Student: The target is the molybdopterin synthase catalytic subunit from Gemmatimonadota.

Target sequence: MSVRTAIVRRAIDVSALLSEVGDTANGATVIFLGHVREMNDGRTVSGIEYSAYGEMAERELAAIASECAAHFGVAHLVAEHRLGALELGDVSIAIAVAHPHRAEAYEASRFVIEEVKRRLPIWKREGYVDGTSDWVNAAGIAHEQRAEERQ

Starting minibinder: DREKEKFMIEVILFLMQIHKDYPAVSDDLIYEVYRKILKLKDELPVKEFKKEAKKIMKEFKKEAKKIQAEQ

The predicted pose of the binder on its target:
């Protein structure tokens, strides 16, 4: 059983994560990818910046993964969350789970993403095409903060 | 629910400021405070959560100042 987590400021290499969890002893591998999407509330997103309290985010992500591994008995679990400026379509989080059985692999993957959304001290700033921006937490709730308006 | 999550942004920014202003305060202690407030978020309705969290943050800032002064 092995668990690796990281908070990174580089692009997440999804193929590398899949190779890392690969093992002939496992019956299933599940990967979850969270993407920056062109989002909504009547506003077109132009970009996203993810921010975190790095030490707390690293500790909390590691705790979530460890709890998951203990509960579901995963063979290998890797999770990375990216910080910094991301563009539409970029991967913000990747969770790779390998388990002898597919049911547990699916449940473990879901556990990690749901706990990340609930517990990880990460927030994002959504930039919009009109030049404004809002801070949005992991649950998608905005904390309004306006940039200087354009004429 | 929405107000709780919005307030958590303020909590995180507060803890980042403590880390910056009072470097003698350990990361372990800051993390303990974060976990305590996160637990209250799950247990209390929004008005009570914000009240209790603000009390903890105020008390922690006093503690942080004392720790820094003893350096």
């Amino acid at each position: 059983m092995s668990v690796r987590t990281a908070i990174v400021r580089r692009a997440i290499d999804v193929s590398a994560l899949l190779s890392e969890v690969g093992d002939t002893a496992n019956g299933a591998t599940v990967i979850f990818l969270g993407h920056v999407r062109e989002m909504n509330d009547g506003r077109t997103v132009s970009g996203i910046e993810y921010s975190a309290y790095g030490e707390m985010a690293e500790r909390e992500l590691a705790a979530i993964a460890s709890e998951c591994a203990a509960h579901f008995g995963v063979a290998h679990l890797v999770a990375e969350h990216r910080l910094g400026a991301l563009e539409l379509g970029d991967v913000s989080i990747a969770i790779a789970v390998a388990h002898p059985h597919r049911a547990e692999a699916y449940e473990a993957s879901r556990f990690v993403i749901e706990e990340v959304k609930r517990r990880l001290p990460i927030w994002k700033r959504e930039g919009y095409v009109d030049g404004t921006s809002d801070w949005v937490n992991a649950a998608g709730i905005a904390h309004e903060q306006r940039a200087e308006e354009r004429q | 629910d929405r107000e709780k999550e919005k307030f958590m942004i303020e909590v995180i920014l507060f803890l980042m400021q403590i880390h910056k202003d009072y470097p003698a305060v350990s990361d372990d202690l800051i993390y303990e405070v974060y976990r305590k407030i996160l637990k209250l978020k799950d247990e209390l309705p929004v008005k009570e959560f914000k009240k209790e969290a603000k009390k903890i943050m105020k008390e922690f800032k006093k503690e942080a100042k004392k720790i820094q002064a003893e350096q």

All structures and binding effects here are computational predictions, with no experimental measurements behind them.

The first trial is I12L in the binder. Is it worth pursuing for binding?

Tutor: Not for binding, which is predicted to be about unchanged. I12, in the binder's first helix, rests against target P121 and W123. Leucine, equally hydrophobic but branched differently, keeps P121 and loses W123 at no evident cost. The starting design remains the parent, the best so far on which each trial builds.

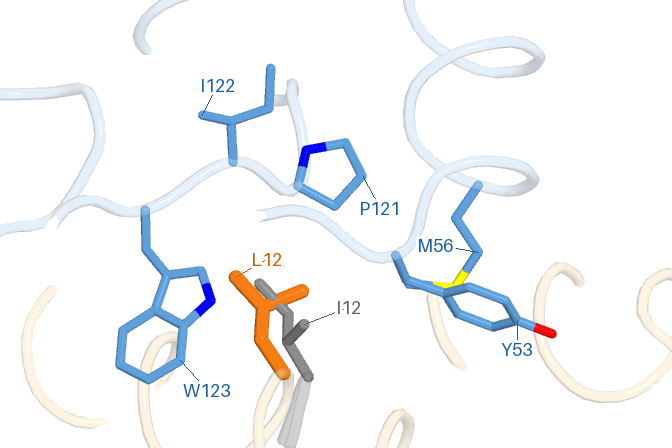
I12L near target Y53, P121 and W123, with the old side chain gray, the new one orange and target residues blue. Each close-up shows one of several predicted models, with close polar atoms joined by dashes; a bond that most other predictions lack is treated as absent in the text.

Student: Does I12V weaken or strengthen the association?

Tutor: It is predicted to do neither. Valine is a carbon shorter but still reaches target P121 and W123, so the position seems to accept several aliphatic shapes. The parent keeps I12.

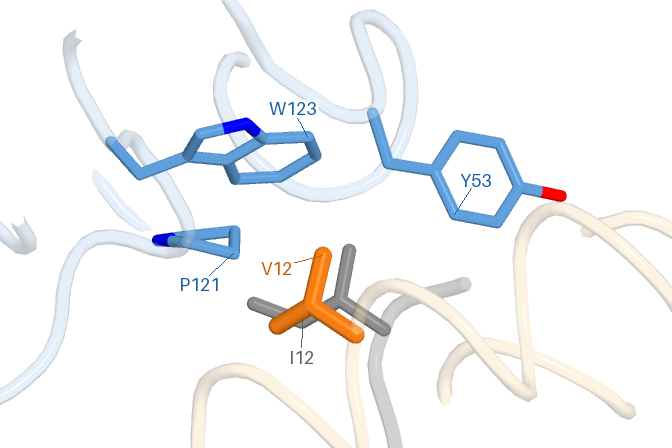
I12V beside target Y53, P121 and W123.

Student: What does D27G do to the interaction?

Tutor: Nothing notable; the modelled interaction holds. D27, in the binder's second helix, lies against target E55, acid beside acid. Glycine removes that pairing but only grazes target R59. Relief from repulsion may be offset by lost packing or glycine's poor fit to a helix. The parent stays.

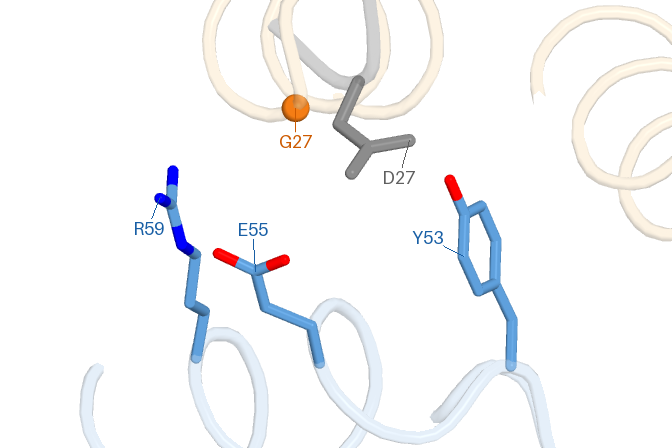
D27G with target Y53, E55 and R59.

Student: What is the expected outcome of D1L+Y34T relative to the parent?

Tutor: Binding is likely impaired, so neither is kept. Binder D1 has no stable target contact, whereas Y34, in the second helix, touches target M56 and P121 and hydrogen-bonds to the backbone of R119. Threonine is probably too short to do the same, but the variant cannot be placed reliably, and the two effects are not separated.

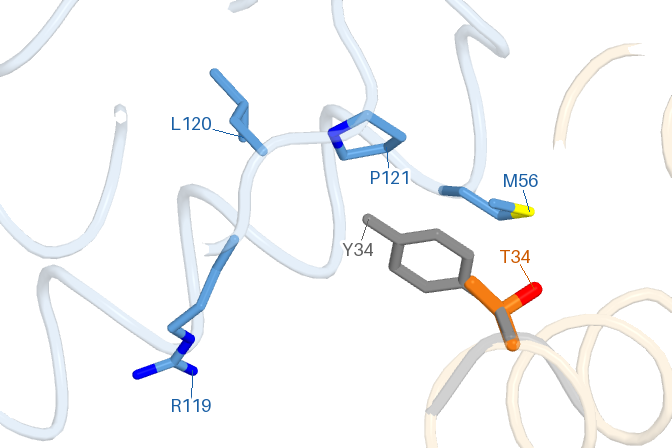
Y34T, with the variant laid onto the parent's pose, near target M56, R119 and P121.

Student: Is D27H+D28W worth pursuing?

Tutor: No, it is predicted to bind worse and is dropped. It removes the binder's acid beside target E55, but also the salt bridge from binder D28 to target R59. Losing that bridge or adding a bulky tryptophan could hurt, though the bound arrangement is too uncertain to show what either new residue does.

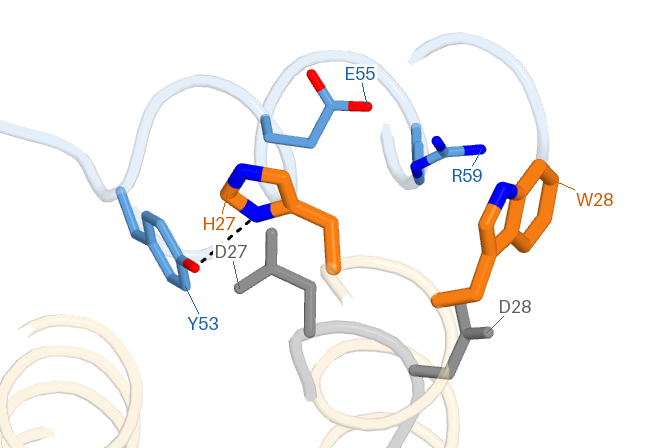
D27H+D28W near target Y53, E55 and R59.

Student: Does K6E strengthen or weaken the association?

Tutor: Neither, by prediction. K6, in the binder's first helix, only brushes target A142 and H143, and glutamate only brushes N137. So marginal a position apparently tolerates a charge reversal. The parent keeps K6.

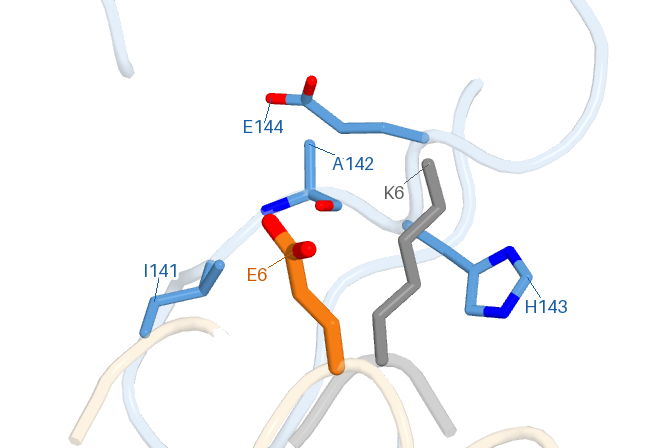
K6E near target I141, A142, H143 and E144.

Student: Tell me what D1T does to the interaction.

Tutor: The computed interaction holds. The binder's first residue sits in a loop and makes no lasting target contact as either aspartate or threonine. The parent is unchanged.

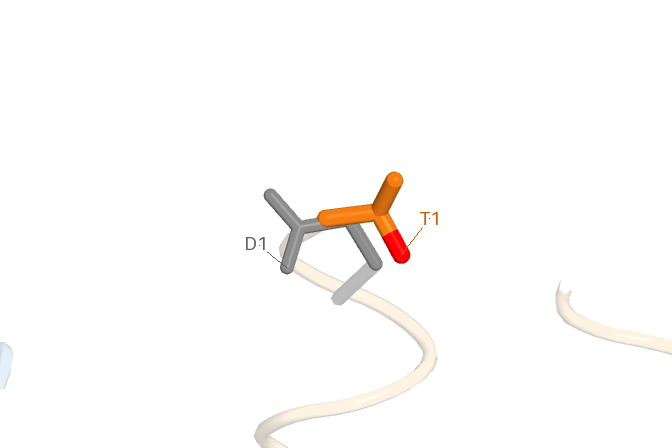
D1T, with no target residue close enough to be drawn.

Student: How is Y31R expected to compare with the parent?

Tutor: Binding is likely improved. Y31, in the binder's second helix, lies against target R59 and hydrogen-bonds to E60. Arginine keeps the R59 contact and forms a salt bridge with E60, which seems to outweigh the positive charge of R59 nearby. Elsewhere, binder I9 trades target N137 for W123, while binder L15 and D27 lose their packing against target M56 and E55, respectively. Y31R becomes the parent.

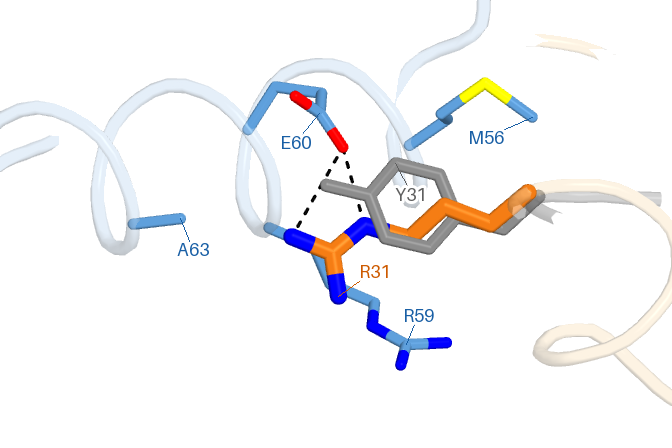
Y31R among target M56, R59, E60 and A63.

Student: Is I9N worth pursuing for binding?

Tutor: No, predicted binding is far worse. In the parent's first helix, I9 nestles against target W123 and W135. Asparagine retains only W123, and the binder shifts on the target. A polar amide is probably a poor partner for those broad aromatic surfaces. I9 stays.

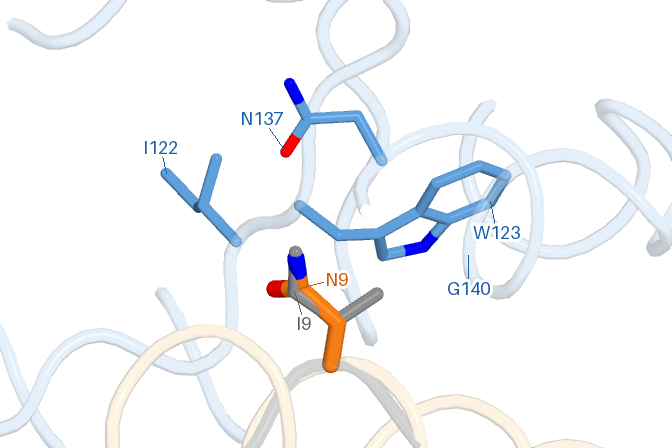
I9N, with the parent laid onto the new pose, near target I122, W123 and N137.

Student: Does I9G weaken or strengthen the association?

Tutor: It greatly weakens the predicted association and is discarded. Glycine has no side chain to offer target W123 and W135, and no dependable bound arrangement emerges. Together with asparagine, this suggests that binder position 9 needs hydrophobic bulk.

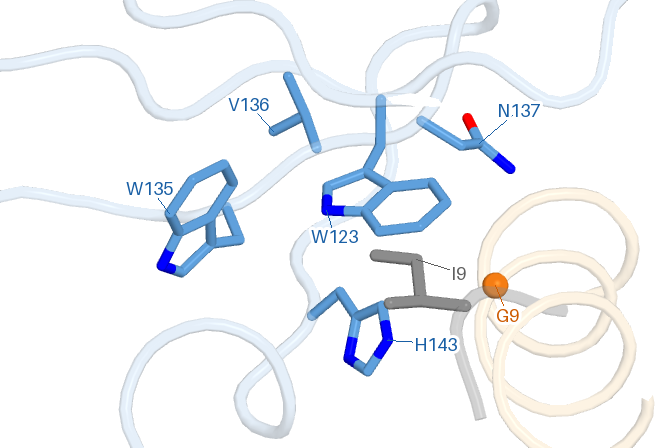
I9G near target W123, W135 and N137.

Student: What does D27F do to the interaction?

Tutor: It tightens the modelled interaction. Where aspartate puts a negative charge near target E55, phenylalanine fits against Y53, E55, M56 and R59. Since removing the charge with glycine makes no difference in the starting design, the gain probably comes from this new packing. Even charged residues have carbon stretches that a ring can cover. At target Y53, binder H19 switches from packing to a hydrogen bond, and binder L15 loses contact. The parent now carries Y31R+D27F.

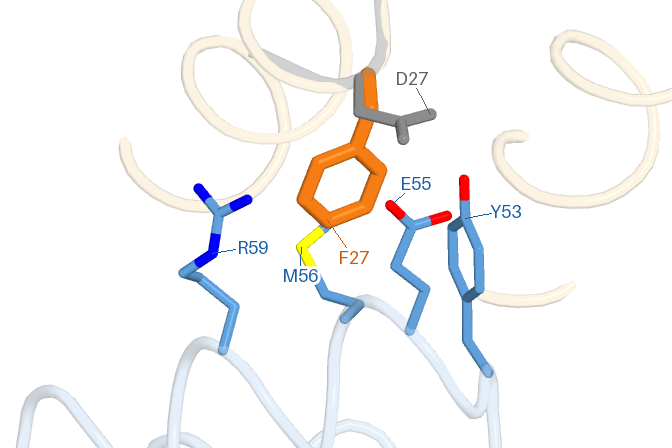
D27F among target Y53, E55, M56 and R59.

Student: What is the expected outcome of F27Y against that parent?

Tutor: Binding is likely much impaired. Tyrosine keeps target E55 and R59 but loses Y53 and M56. Binder R31 also loses its packing against target M56 and R59, and binder K41 its hydrogen bond to the target's R118 backbone. The added hydroxyl may stop the ring from settling in the same place, so being aromatic appears insufficient. F27 stays.

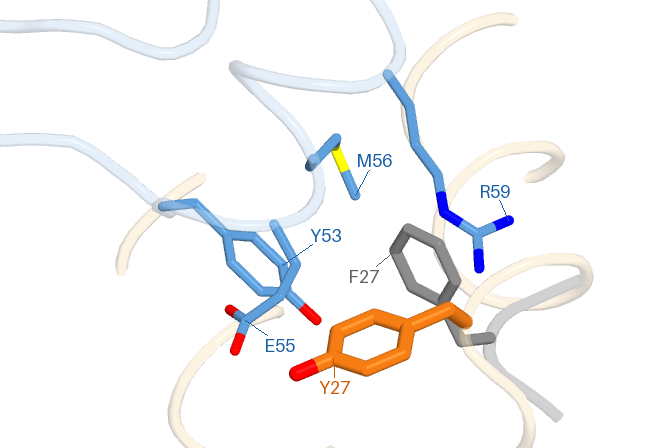
F27Y with target Y53, E55, M56 and R59.

Student: Is E5D worth pursuing?

Tutor: Not for binding; the prediction is about the same. E5, in the binder's first helix, touches and hydrogen-bonds to target N137, while the shorter aspartate holds no steady contact. Binder I12 gains target Y53, but binder M16 loses target W123 and binder K41 loses its backbone bond to target R118. The N137 link seems dispensable, though the parent keeps E5.

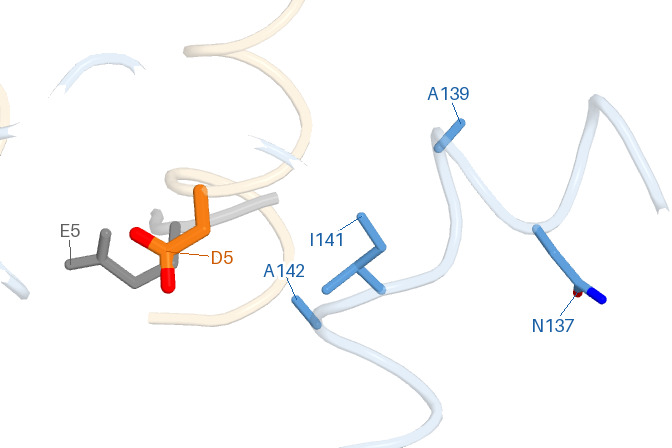
E5D near target N137, A139, I141 and A142.

Student: Does F27A strengthen or weaken the association?

Tutor: It is predicted to weaken it greatly. Alanine loses target Y53 and M56 and scarcely reaches E55 and R59. It is nonpolar and suits a helix, so the likely problem is that a methyl group cannot cover the ring's patch. The parent stands.

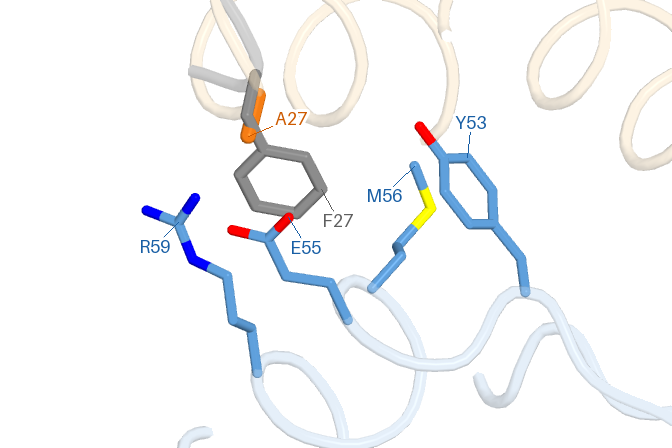
F27A beside target Y53, E55, M56 and R59.

Student: Tell me what F27E does to the interaction.

Tutor: It loosens the computed interaction sharply and is not kept. Of the ring's partners, glutamate touches only target E55, bringing like charges together again. The binder shifts, its R31 loses target M56, and its K41 loses the bond to target R118. Lost packing and repulsion plausibly both contribute.

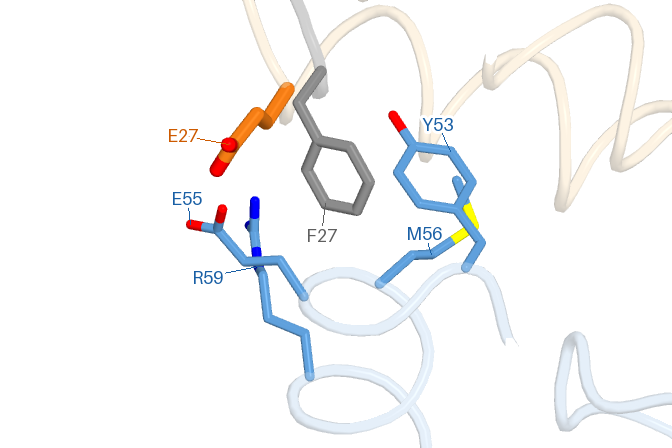
F27E near target Y53, E55, M56 and R59.

Student: How is Q17E+R35Q expected to compare with the parent?

Tutor: Binding is likely improved. R35, in the binder's second helix, forms a salt bridge with target E60 but sits near the positive R119. Neutral glutamine hydrogen-bonds to E60 without that repulsion, and binder R31 still supplies a salt bridge there. Binder L15 also regains target Y53. Position 17, in the binder's first helix, has no stable target contact before or after. R35Q is therefore the easier explanation, but both substitutions make the binder more negative and neither is tested alone. Both join the parent.

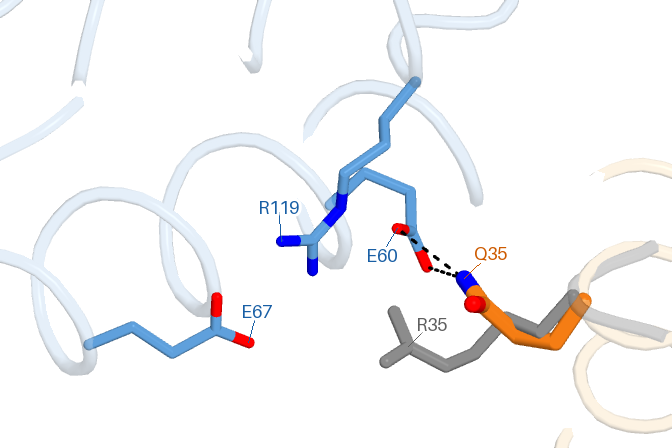
R35Q with target E60, E67 and R119.

Student: Is R31Y, restoring the starting residue, worth pursuing?

Tutor: No, it is predicted to bind far worse. Tyrosine touches target M56, R59 and E60 but cannot form arginine's salt bridge. Binder E5, L13 and L15 also lose packing against target N137, W123 and Y53, respectively, although binder I9 gains target I141. The swap favors arginine in both directions, supporting the idea that its bridge is worth having target R59 and R119 close by. R31 stays.

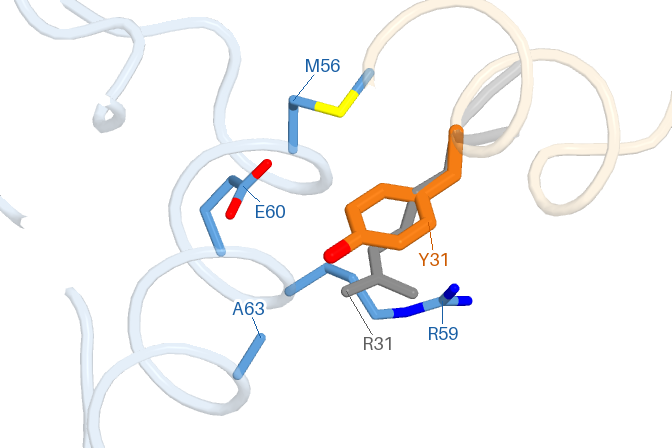
R31Y, with the parent laid onto the new pose, near target M56, R59 and E60.

Student: Does E5D+L13F weaken or strengthen the association?

Tutor: It is expected to do neither. In the binder's first helix, L13 touches target W123, and phenylalanine extends that to W135. Meanwhile binder D5 again lets go of target N137, and binder I9 and L15 lose target W123 and Y53, respectively. The larger ring may redistribute packing more than add to it. Neither substitution is carried forward.

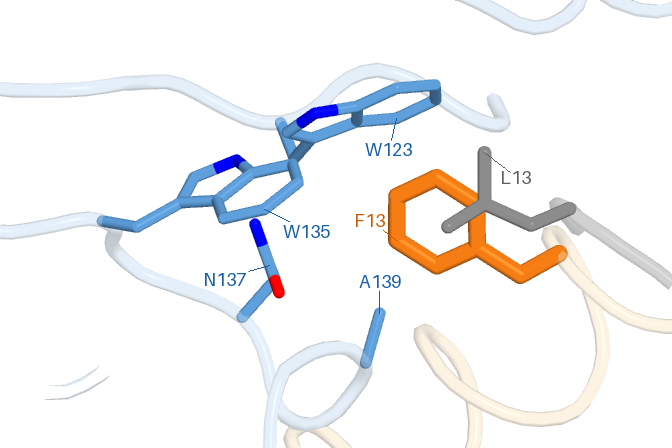
L13F near target W123, W135 and N137.

Student: What does Q35F do to the interaction?

Tutor: It greatly loosens the predicted interaction. Phenylalanine lies against target E60 and R119 but gives up glutamine's hydrogen bond to E60. Binder L15 loses target Y53, and binder R31 loses target M56. Covering a carboxylate without offering a polar partner is probably costly, and the ring may disturb its neighbors. Q35 stays.

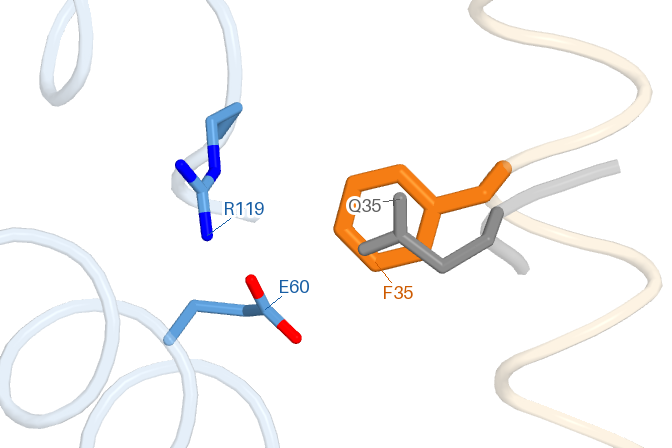
Q35F beside target E60 and R119.

Student: Which design comes out best overall?

Tutor: The one carrying Q17E+D27F+Y31R+R35Q. It is predicted to bind far better than the starting design, and its interface is modelled with confidence.

Final sequence: DREKEKFMIEVILFLMEIHKDYPAVSFDLIREVYQKILKLKDELPVKEFKKEAKKIMKEFKKEAKKIQAEQ

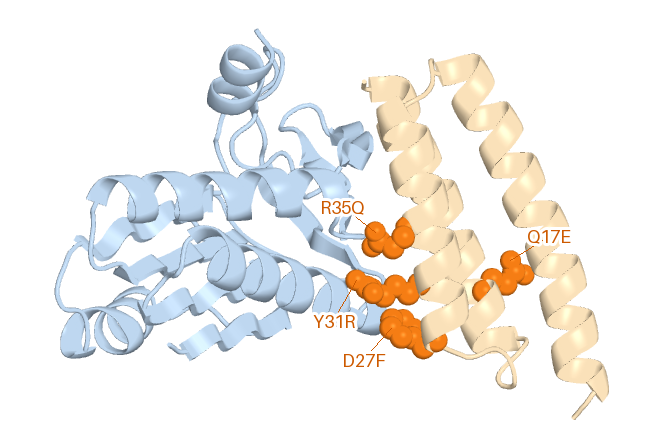
The final complex, with the target pale blue, the binder pale orange and the side chains changed by Q17E+D27F+Y31R+R35Q as orange spheres.

Student: What does this target want from a binder?

Tutor: The predictions favor a hydrophobic face on the binder's first helix, where I9, I12, L13, L15 and M16 cover the target patch formed by Y53, P121, W123 and W135. Binder position 9 appears to need a substantial nonpolar side chain, while position 12 accepts isoleucine, leucine or valine. The substitutions at binder positions 5 and 6 matter little.

On the second helix, they favor phenylalanine at 27, reaching target Y53 and M56, and polar partners for target E60: arginine at 31 for a salt bridge and glutamine at 35 for a hydrogen bond, the latter favored in company with Q17E. Binder Y34 looks worth preserving against target M56, P121 and the R119 backbone. So do the salt bridges from binder D28 and D42 to target R59 and R118, though no trial isolates these three residues.

The predictions argue against glycine or asparagine at binder position 9, against a small, acidic or hydroxyl-bearing side chain at 27, and against rings at 31 or 35 that give up the salt bridge or hydrogen bond to target E60.